Student: The target is SecB, a protein-export protein from Alcanivorax borkumensis, and its sequence is MADEQQQVFQLQRIYLKDTSFECPGAPEVFLQEWKPKVNVQLNNSARRVGEGDEFEVEITVTVTAKDEAEEKTFYLVEVKQAGIFTVKGIDGEERAQLLGAYCPNLLFPYVREVVSDLVAKGSFPQMVLQPINFDALYQQQRDQQQGNAAAAGETVQ
The starting binder is QDHYNGGLIFIFPEPQSPDQFDRNLEFYVDEYLEHYGYDPDDEEDYEEAAEKVIEDQRAYSADPDDEDEFDALRAAMDRLIAKWRARR

Predicted structure:
Amino acid sequence: MADEQQQVFQLQRIYLKDTSFECPGAPEVFLQEWKPKVNVQLNNSARRVGEGDEFEVEITVTVTAKDEAEEKTFYLVEVKQAGIFTVKGIDGEERAQLLGAYCPNLLFPYVREVVSDLVAKGSFPQMVLQPINFDALYQQQRDQQQGNAAAAGETVQ
Amino acid sequence: QDHYNGGLIFIFPEPQSPDQFDRNLEFYVDEYLEHYGYDPDDEEDYEEAAEKVIEDQRAYSADPDDEDEFDALRAAMDRLIAKWRARR
């Protein structure tokens, strides 16, 4: 009989791969009225580590706060938050959903904390990332990738 | 399979005020214009970028049943487009 205990999904490590905070307009920027425009960009990815059953899942968030004219920068934040997960005996779509949705959702609170902490350390007003629907994001990204692959196949010269 | 890349998305921070939300929305449209190579002075391109922002926000919403949230987003975008047209 197959041993069902061969299915493993386990978080092994959570770590901050990269973090940066820049305030290029300091100290003059602190003399300006606080009316920023804030843009937050997110990317998540996963890749196999070596040839075994371990995967790195990573979220990258970039926060840009600029003045109303978008000419001067209050601050720039970049955070790369990752985790290593063992995924054994689970493959195909189920594995893709774990790595593309479940794992990022597990890591996102760490990203939210780091972003808020860095902005506060810059002496700027509180900034909190809103929660996002990683299942919906995963589904949209998967549909887009399948559409791109189909289009590329149809454009064969 | 061995690699997954979700692509780049734009998300909103928690706004501190309606003014903050509107300013952030303007920045997002400007970023979409640049990202997609749209002409920021062309009305059709501006409106297309604005629609893409709305579509993405609906797709990524943590609460897809919050019709008031989406109504507010559309109202804010209408204000932004009106402001853009007035500057022309």
None of these binders has been made or tested; structures and binding effects alike are computed.
Trial 1 is N5Q+F21L+A59S, in strand 1, helix 1 and helix 2. Does it make the binder stick better to the target?

Tutor: Yes, binding is predicted to improve, so all three replacements are carried forward. Q5 gives up N5's hydrogen bond to the target's N43 and touches that area only lightly. F21 has no steady contact, and neither does L21. S59 gains a hydrogen bond to the target's Q140, where A59 had only light contact. Serine's polarity suits that glutamine, which may help, but the trial doesn't isolate it.

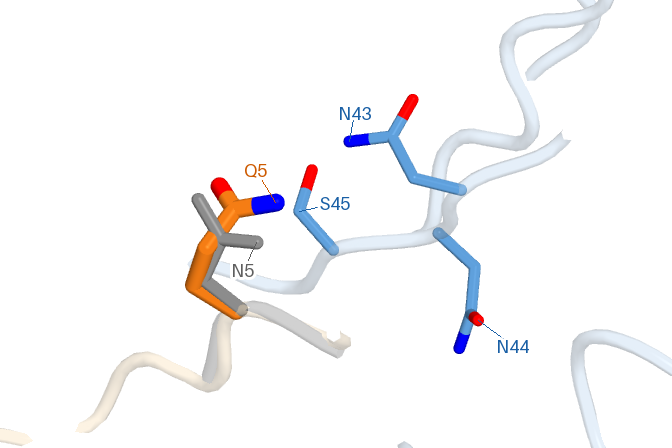
N5Q in close-up, with the old side chain gray, the new one orange and the target's N43, N44 and S45 blue. Only one of the repeated predictions is pictured each time, with dashes for its possible hydrogen bonds; some don't hold up in repeat predictions, and the text doesn't count them.

Student: Trial 2 is H3M+Y4T in strand 1, plus N24Q in helix 1. Does this variant bind more tightly or more loosely than the incumbent?

Tutor: Far more loosely, by prediction, so the incumbent stays. H3 packs against the target's R47. Y4 pairs through its backbone with A46, lies against G100 and Y138, and hydrogen-bonds to Q141. N24's side chain bonds to the backbone of V38. The variant has no reliable modelled placement, so its new contacts can't be read. Losing tyrosine's aromatic ring is a plausible cost.

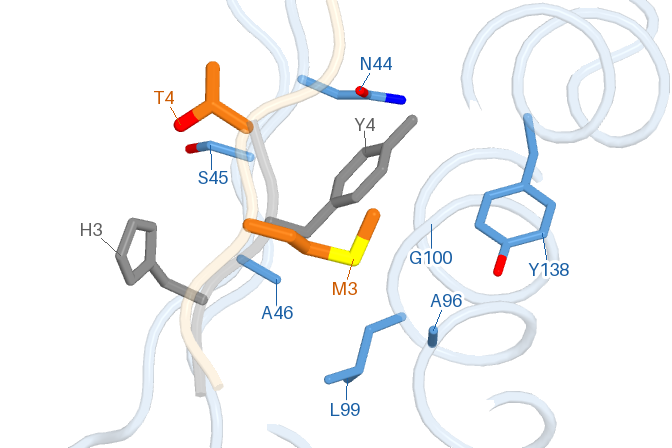
H3M and Y4T near the target's S45, A46, G100 and Y138.

Student: What's E14A+P15G+P18A likely to do to binding in trial 3? The first two are in a loop, the third in helix 1.

Tutor: Likely enhance it, and by a large predicted margin; all three join the incumbent. A14 keeps E14's backbone pairing with the target's V128 and still packs on Q130. Positions 15 and 18 have no steady contact before or after. Nearby, F10 loses N39, and I11 loses L129 and Q130. The contacts don't explain the gain.

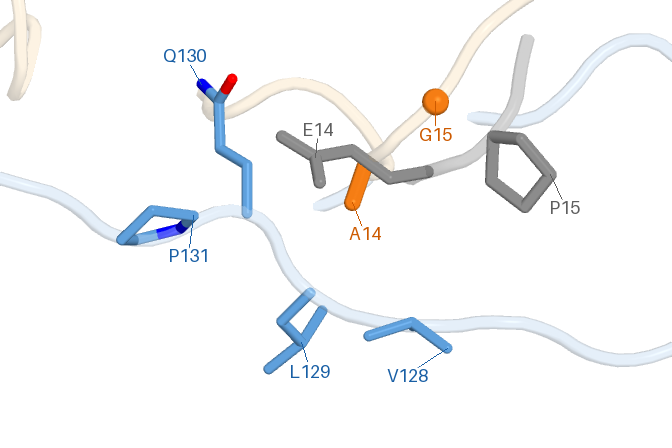
E14A and P15G beside the target's V128, L129, Q130 and P131.

Student: Should I expect G6Y+P13E+E26A to boost binding in trial 4? That's two loop positions and one in helix 1.

Tutor: No, expect a steep decline; the incumbent stays. Y6 keeps G6's backbone pairing with the target's N44 and adds contacts with G100, Y138 and Q141. E13 still rests on M127, as P13 does. A26, however, loses E26's salt bridge with K37, and Y4 loses its hydrogen bond to Q141. My inference is that the lost charge pairing outweighs the added contact.

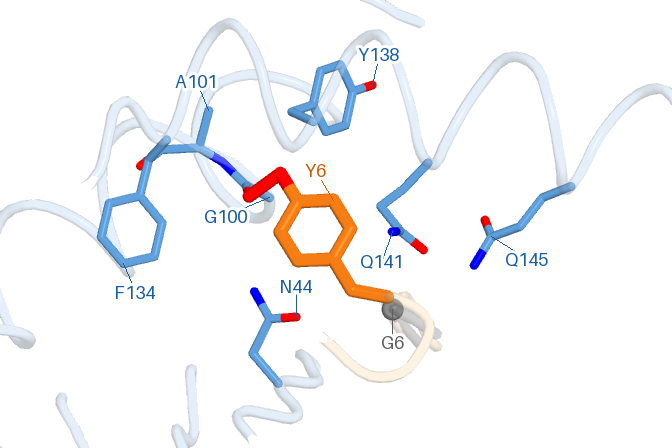
G6Y near the target's N44, G100, Y138 and Q141.

Student: If you tried G7T+N24F+Y60T in trial 5, what outcome for binding would you anticipate? They fall in a loop, helix 1 and helix 2.

Tutor: A large predicted decline, so the incumbent remains. G7's backbone bonds to the target's Q141, N24's side chain holds the backbone of V38, and Y60 pairs with N133 while packing on L137. With the replacements, the model finds no dependable pose. Threonine has no aromatic ring to cover L137, which may contribute.

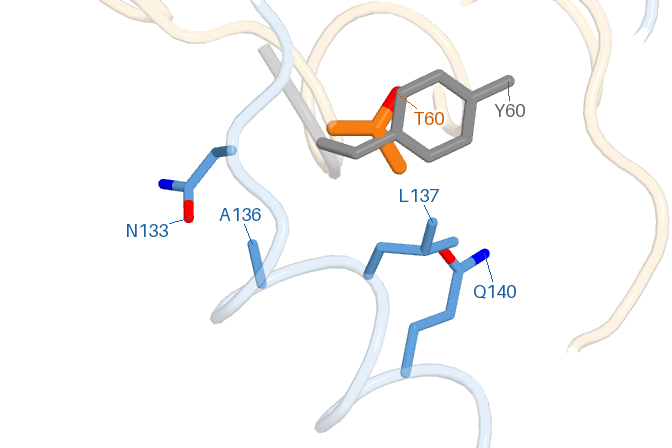
Y60T beside the target's N133, A136, L137 and Q140.

Student: Suppose R23K+N24S+E31Q, all in helix 1, were present in trial 6. Would this become a poorer binder?

Tutor: Yes, a much poorer one by prediction; none is kept. K23 bonds to the backbone of the target's K35 instead of P36. S24 keeps the bond to V38's backbone but loses N24's packing there. Q31 loses E31's contacts with N39 and Q41. The unchanged E26 also loses its salt bridge with K37, a plausible cost given their opposite charges.

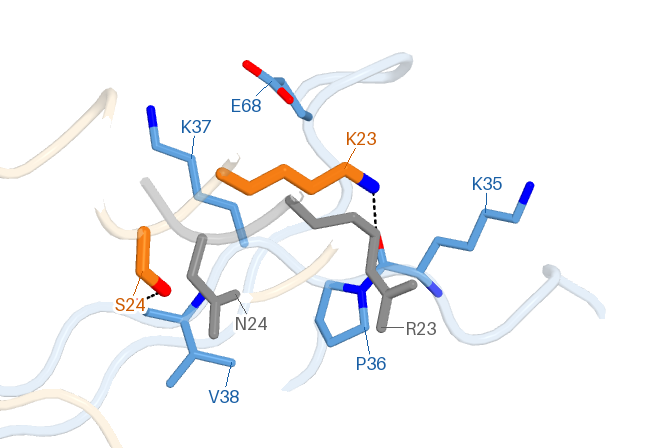
R23K and N24S near the target's K35, P36, K37 and V38.

Student: Trial 7 is I11K+A14F+F27Y, two loop positions and one in helix 1. Does it make the binder stick better?

Tutor: No, binding is predicted to be far worse, and the incumbent stays. K11 keeps the backbone pairing with the target's V40 but trades I11's packing on V40 for Q130, while holding I132. F14 keeps A14's contacts. Y27 still covers K37, V38 and N39 but loses T64 and K66. A charged lysine probably suits V40 and I132 less than isoleucine does.

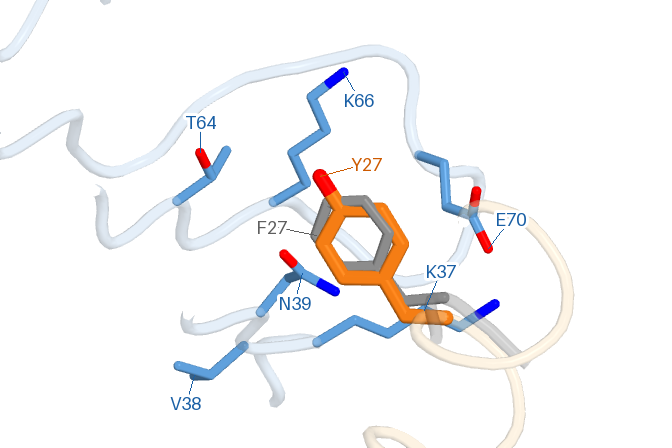
F27Y beside the target's K37, V38, N39, T64 and K66.

Student: Does the loop variant G6E+I9L+A62S in trial 8 bind more tightly or more loosely than the incumbent?

Tutor: Much more loosely, the model predicts, so nothing changes in the incumbent. E6 keeps the backbone pairing with the target's N44 and adds Q141. L9 still pairs with L42 and packs on L137, but no longer packs on L42. S62 loses A62's firm contact with P131. As in trial 4, a bulkier side chain at position 6 coincides with Y4 losing its bond to Q141; crowding is a possible reason.

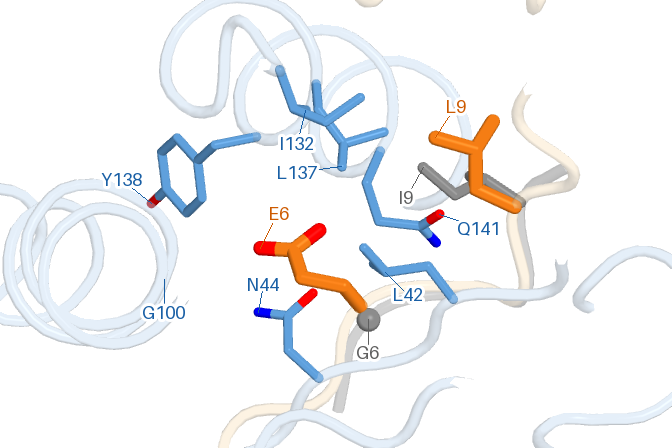
G6E and I9L around the target's L42, N44, L137 and Q141.

Student: What's F10M+I11V+D30K likely to do in trial 9? The first two are in the loop, the third in helix 1.

Tutor: Likely diminish binding, a plain predicted loss rather than a drastic one; the incumbent stays. M10 loses F10's firm packing on the target's Q41. V11 keeps I11's contacts and adds L42. K30 forms a salt bridge with E70, where D30 is a like charge, yet that doesn't rescue the design. E31 also loses its bond to Q41. Losing the aromatic ring at position 10 may matter.

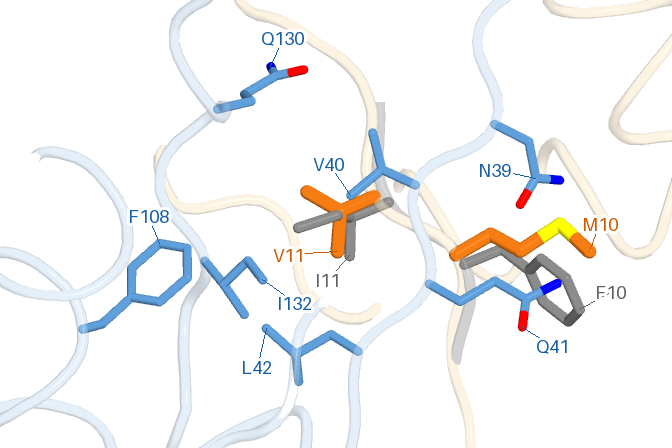
F10M and I11V near the target's V40, Q41, L42 and I132.

Student: Should I expect Y4K+L8Q+F12L to boost binding in trial 10? Position 4 is in strand 1, the others in the loop.

Tutor: No, expect a large decline; the incumbent holds. K4 loses the backbone pairing with the target's A46, the packing on G100 and Y138, and the bond to Q141. D2 loses R48, and G6 loses N44. Q8 does bond to Q41, and L12 pairs with Q130's backbone. Lysine has no aromatic ring to replace tyrosine's, a likely part of the loss.

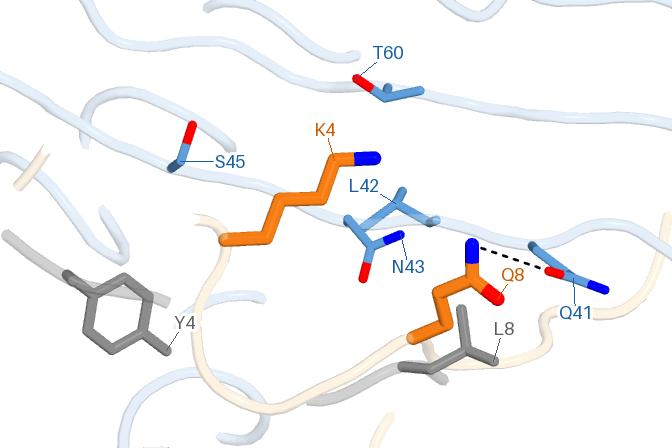
Y4K and L8Q near the target's Q41, N43 and S45, with the old binder laid onto the new pose.

Student: If you tried Y4K+I9L+P13R in trial 11, again in strand 1 and the loop, what would you anticipate?

Tutor: A sharp predicted decline, leaving the incumbent in place. Y4 has the contacts just described, I9 pairs with the target's L42 and packs on L42 and L137, and P13 packs on M127. No trustworthy pose emerges for the variant. Y4K now fares badly in two different combinations, which hints that its lost ring matters without proving it.

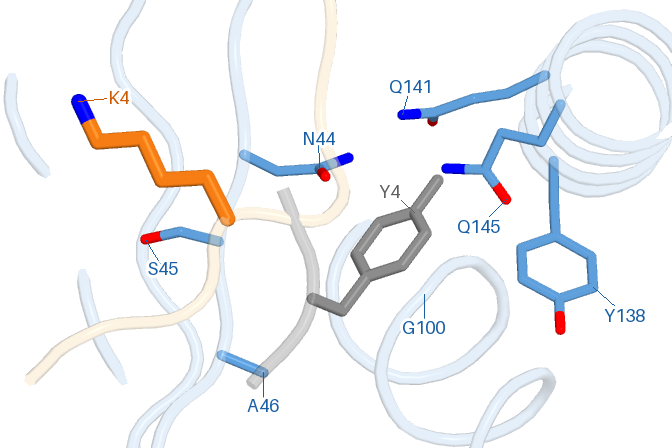
Y4K beside the target's A46, G100, Y138 and Q141.

Student: Suppose I9L+I11V+F12Y, all in the loop, were present in trial 12. Would this be a poorer binder?

Tutor: Yes, a far poorer one, according to the prediction; the incumbent stays. Yet L9 keeps I9's contacts with the target's L42 and L137, V11 keeps I11's with V40 and I132, and Y12 touches Q130 as lightly as F12. Q5, G6 and G7 even gain hydrogen bonds to N43. The contacts leave this result unexplained.

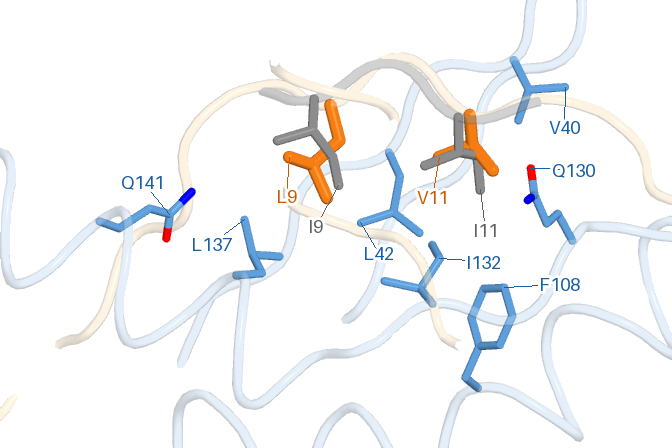
I9L and I11V near the target's V40, L42, I132 and L137.

Student: Trial 13 is G7H+I9F in the loop, plus Y28I in helix 1. Does it make the binder stick better?

Tutor: No, it is predicted to bind worse, though not drastically, so the incumbent stays. H7 keeps the backbone bond to the target's Q141 and adds a bond to Q144. F9 keeps L42's backbone pairing and L137, but swaps packing on L42 for Q140 and Q141. I28 loses Y28's bond to V40's backbone and its firm hold on N39. Placing a greasy phenylalanine against polar glutamines may be unfavorable.

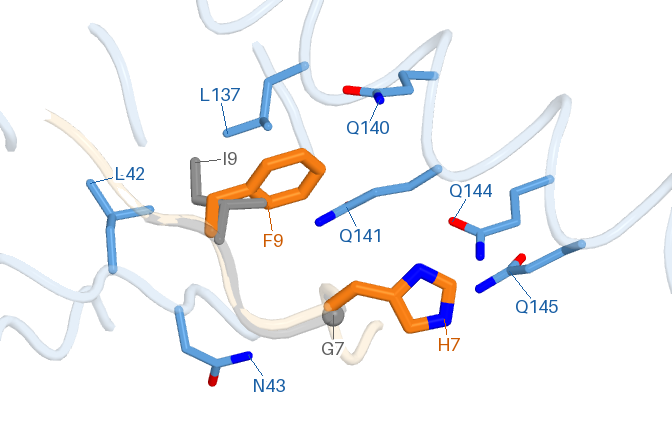
G7H and I9F near the target's L42, L137, Q141 and Q144.

Student: Does P13I+E26R+Y60G in trial 14 bind more tightly or more loosely than the incumbent? That's the loop, helix 1 and helix 2.

Tutor: Much more loosely, by prediction; the incumbent is unchanged. I13 keeps the target's M127 and adds V38. R26 loses E26's salt bridge with K37, and G60 keeps the backbone pairing with N133 but not Y60's packing on L137. Arginine and K37 are both positive, so position 26 is a reasonable suspect, though not an isolated one.

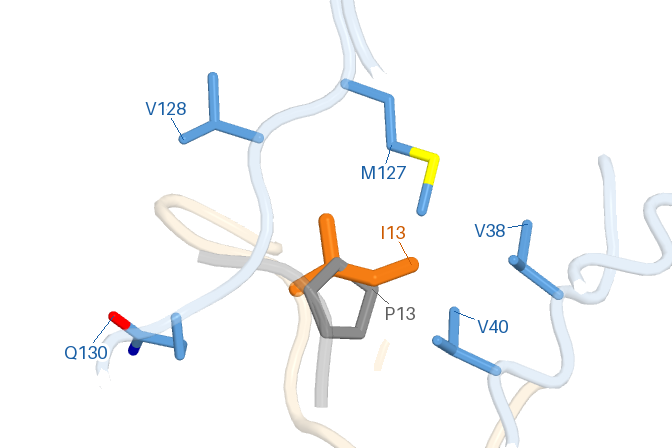
P13I beside the target's V38, M127 and V128.

Student: What's D2E+Q5P+Y60A likely to do in trial 15? These sit in the leading loop, strand 1 and helix 2.

Tutor: Likely diminish binding by a wide margin; none is adopted. E2 keeps D2's salt bridge with the target's R95 but loses every contact with R48. P5 touches the target only lightly, as Q5 does. Y4 loses its backbone pairing with A46, and G6 loses N44. A60 keeps N133 but loses L137. Alanine is probably too small to replace tyrosine there.

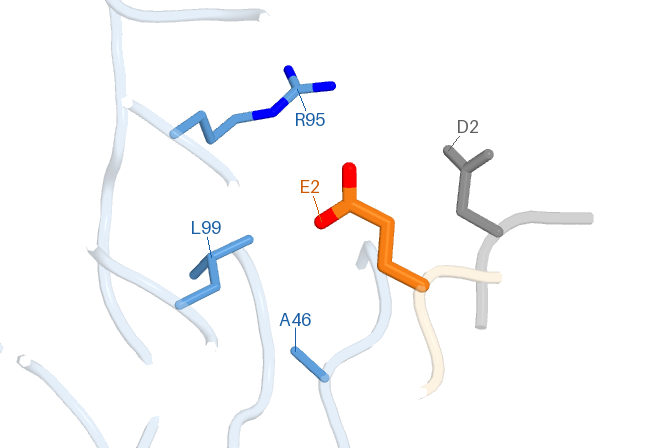
D2E near the target's A46, R95 and L99, with the old binder laid onto the new pose.

Student: Should I expect D2M+F12L+E26L to boost binding in trial 16? Two are loop positions, the third is in helix 1.

Tutor: No, expect a severe decline, with the incumbent kept. D2 forms salt bridges with the target's R48 and R95, E26 forms one with K37, and F12 only grazes Q130. The variant yields no pose worth trusting. Methionine and leucine carry no charge to pair with those positive residues, a plausible reason for the loss.

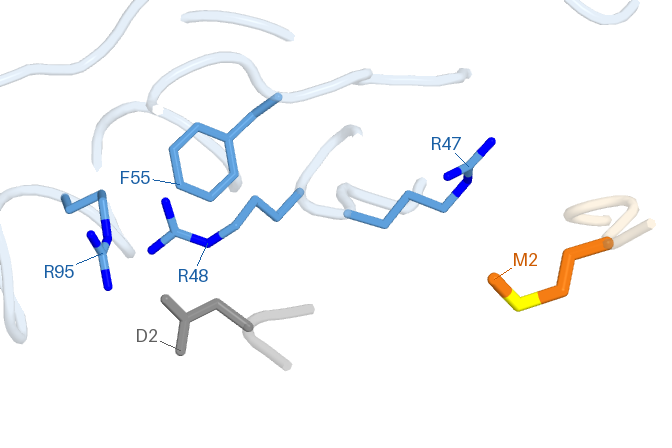
D2M near the target's R47, R48 and R95, with the variant laid onto the earlier design's pose.

Student: If you tried F27S+Y28A+E31R, all in helix 1, in trial 17, what outcome would you anticipate?

Tutor: A predicted improvement, so all three are carried forward. S27 keeps only the target's K37 from F27's broad patch, and A28 loses Y28's bond to V40's backbone. R31 still packs on N39 and trades E31's bond to Q41 for a salt bridge with E70. F12's backbone also gains a bond to Q130. The opposite charges of R31 and E70 may help, though K30's similar salt bridge didn't rescue trial 9.

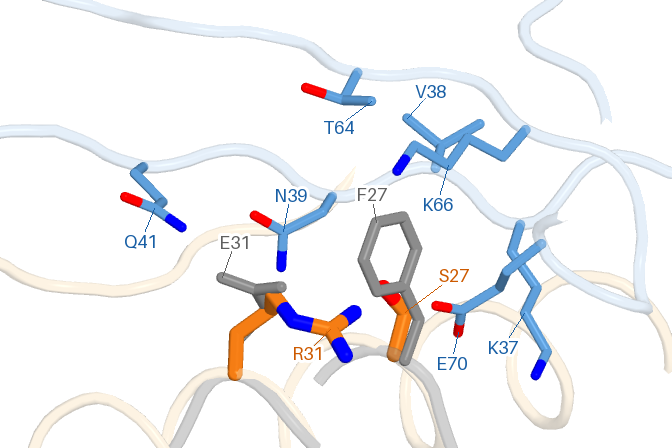
F27S and E31R near the target's K37, V38, N39 and E70.

Student: Which design is best overall?

Tutor: The trial 17 design, which combines the replacements from trials 1, 3 and 17 and is predicted to bind far better than the start: QDHYQGGLIFIFPAGQSADQLDRNLESAVDRYLEHYGYDPDDEEDYEEAAEKVIEDQRSYSADPDDEDEFDALRAAMDRLIAKWRARR

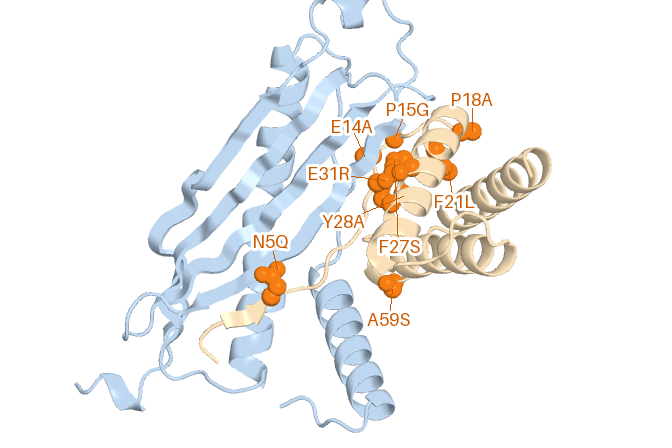
The whole final complex, with the target pale blue, the binder pale orange and the side chains that differ from the start as orange spheres.

Student: So what does this target want from a binder?

Tutor: The predictions favor an edge that pairs with the target's strand from V40 to R48, using binder positions 2, 4, 6, 9 and 11. They favor tyrosine at 4, against G100 and near Q141, and isoleucine at 9 and 11, against L42, V40, I132 and L137. Even leucine or valine there appears only in losing trials, for reasons the contacts don't show.

Keep acids at 2 and 26, facing R48 and K37; neutral or positive replacements at 26 all sit in losing trials. Keep asparagine at 24 for V38's backbone, and an aromatic ring at 60 for L137. Glycine at 6 and 7 and proline at 13 are also safer left alone.

Helix 1 is more forgiving at 27 and 28, where small side chains are part of a winning trial, and arginine at 31 can face E70. Avoid judging a replacement by added contacts alone: Y6 and H7 gain some and still lose. Because replacements always come in threes, each of these lessons is a lead, not a proof.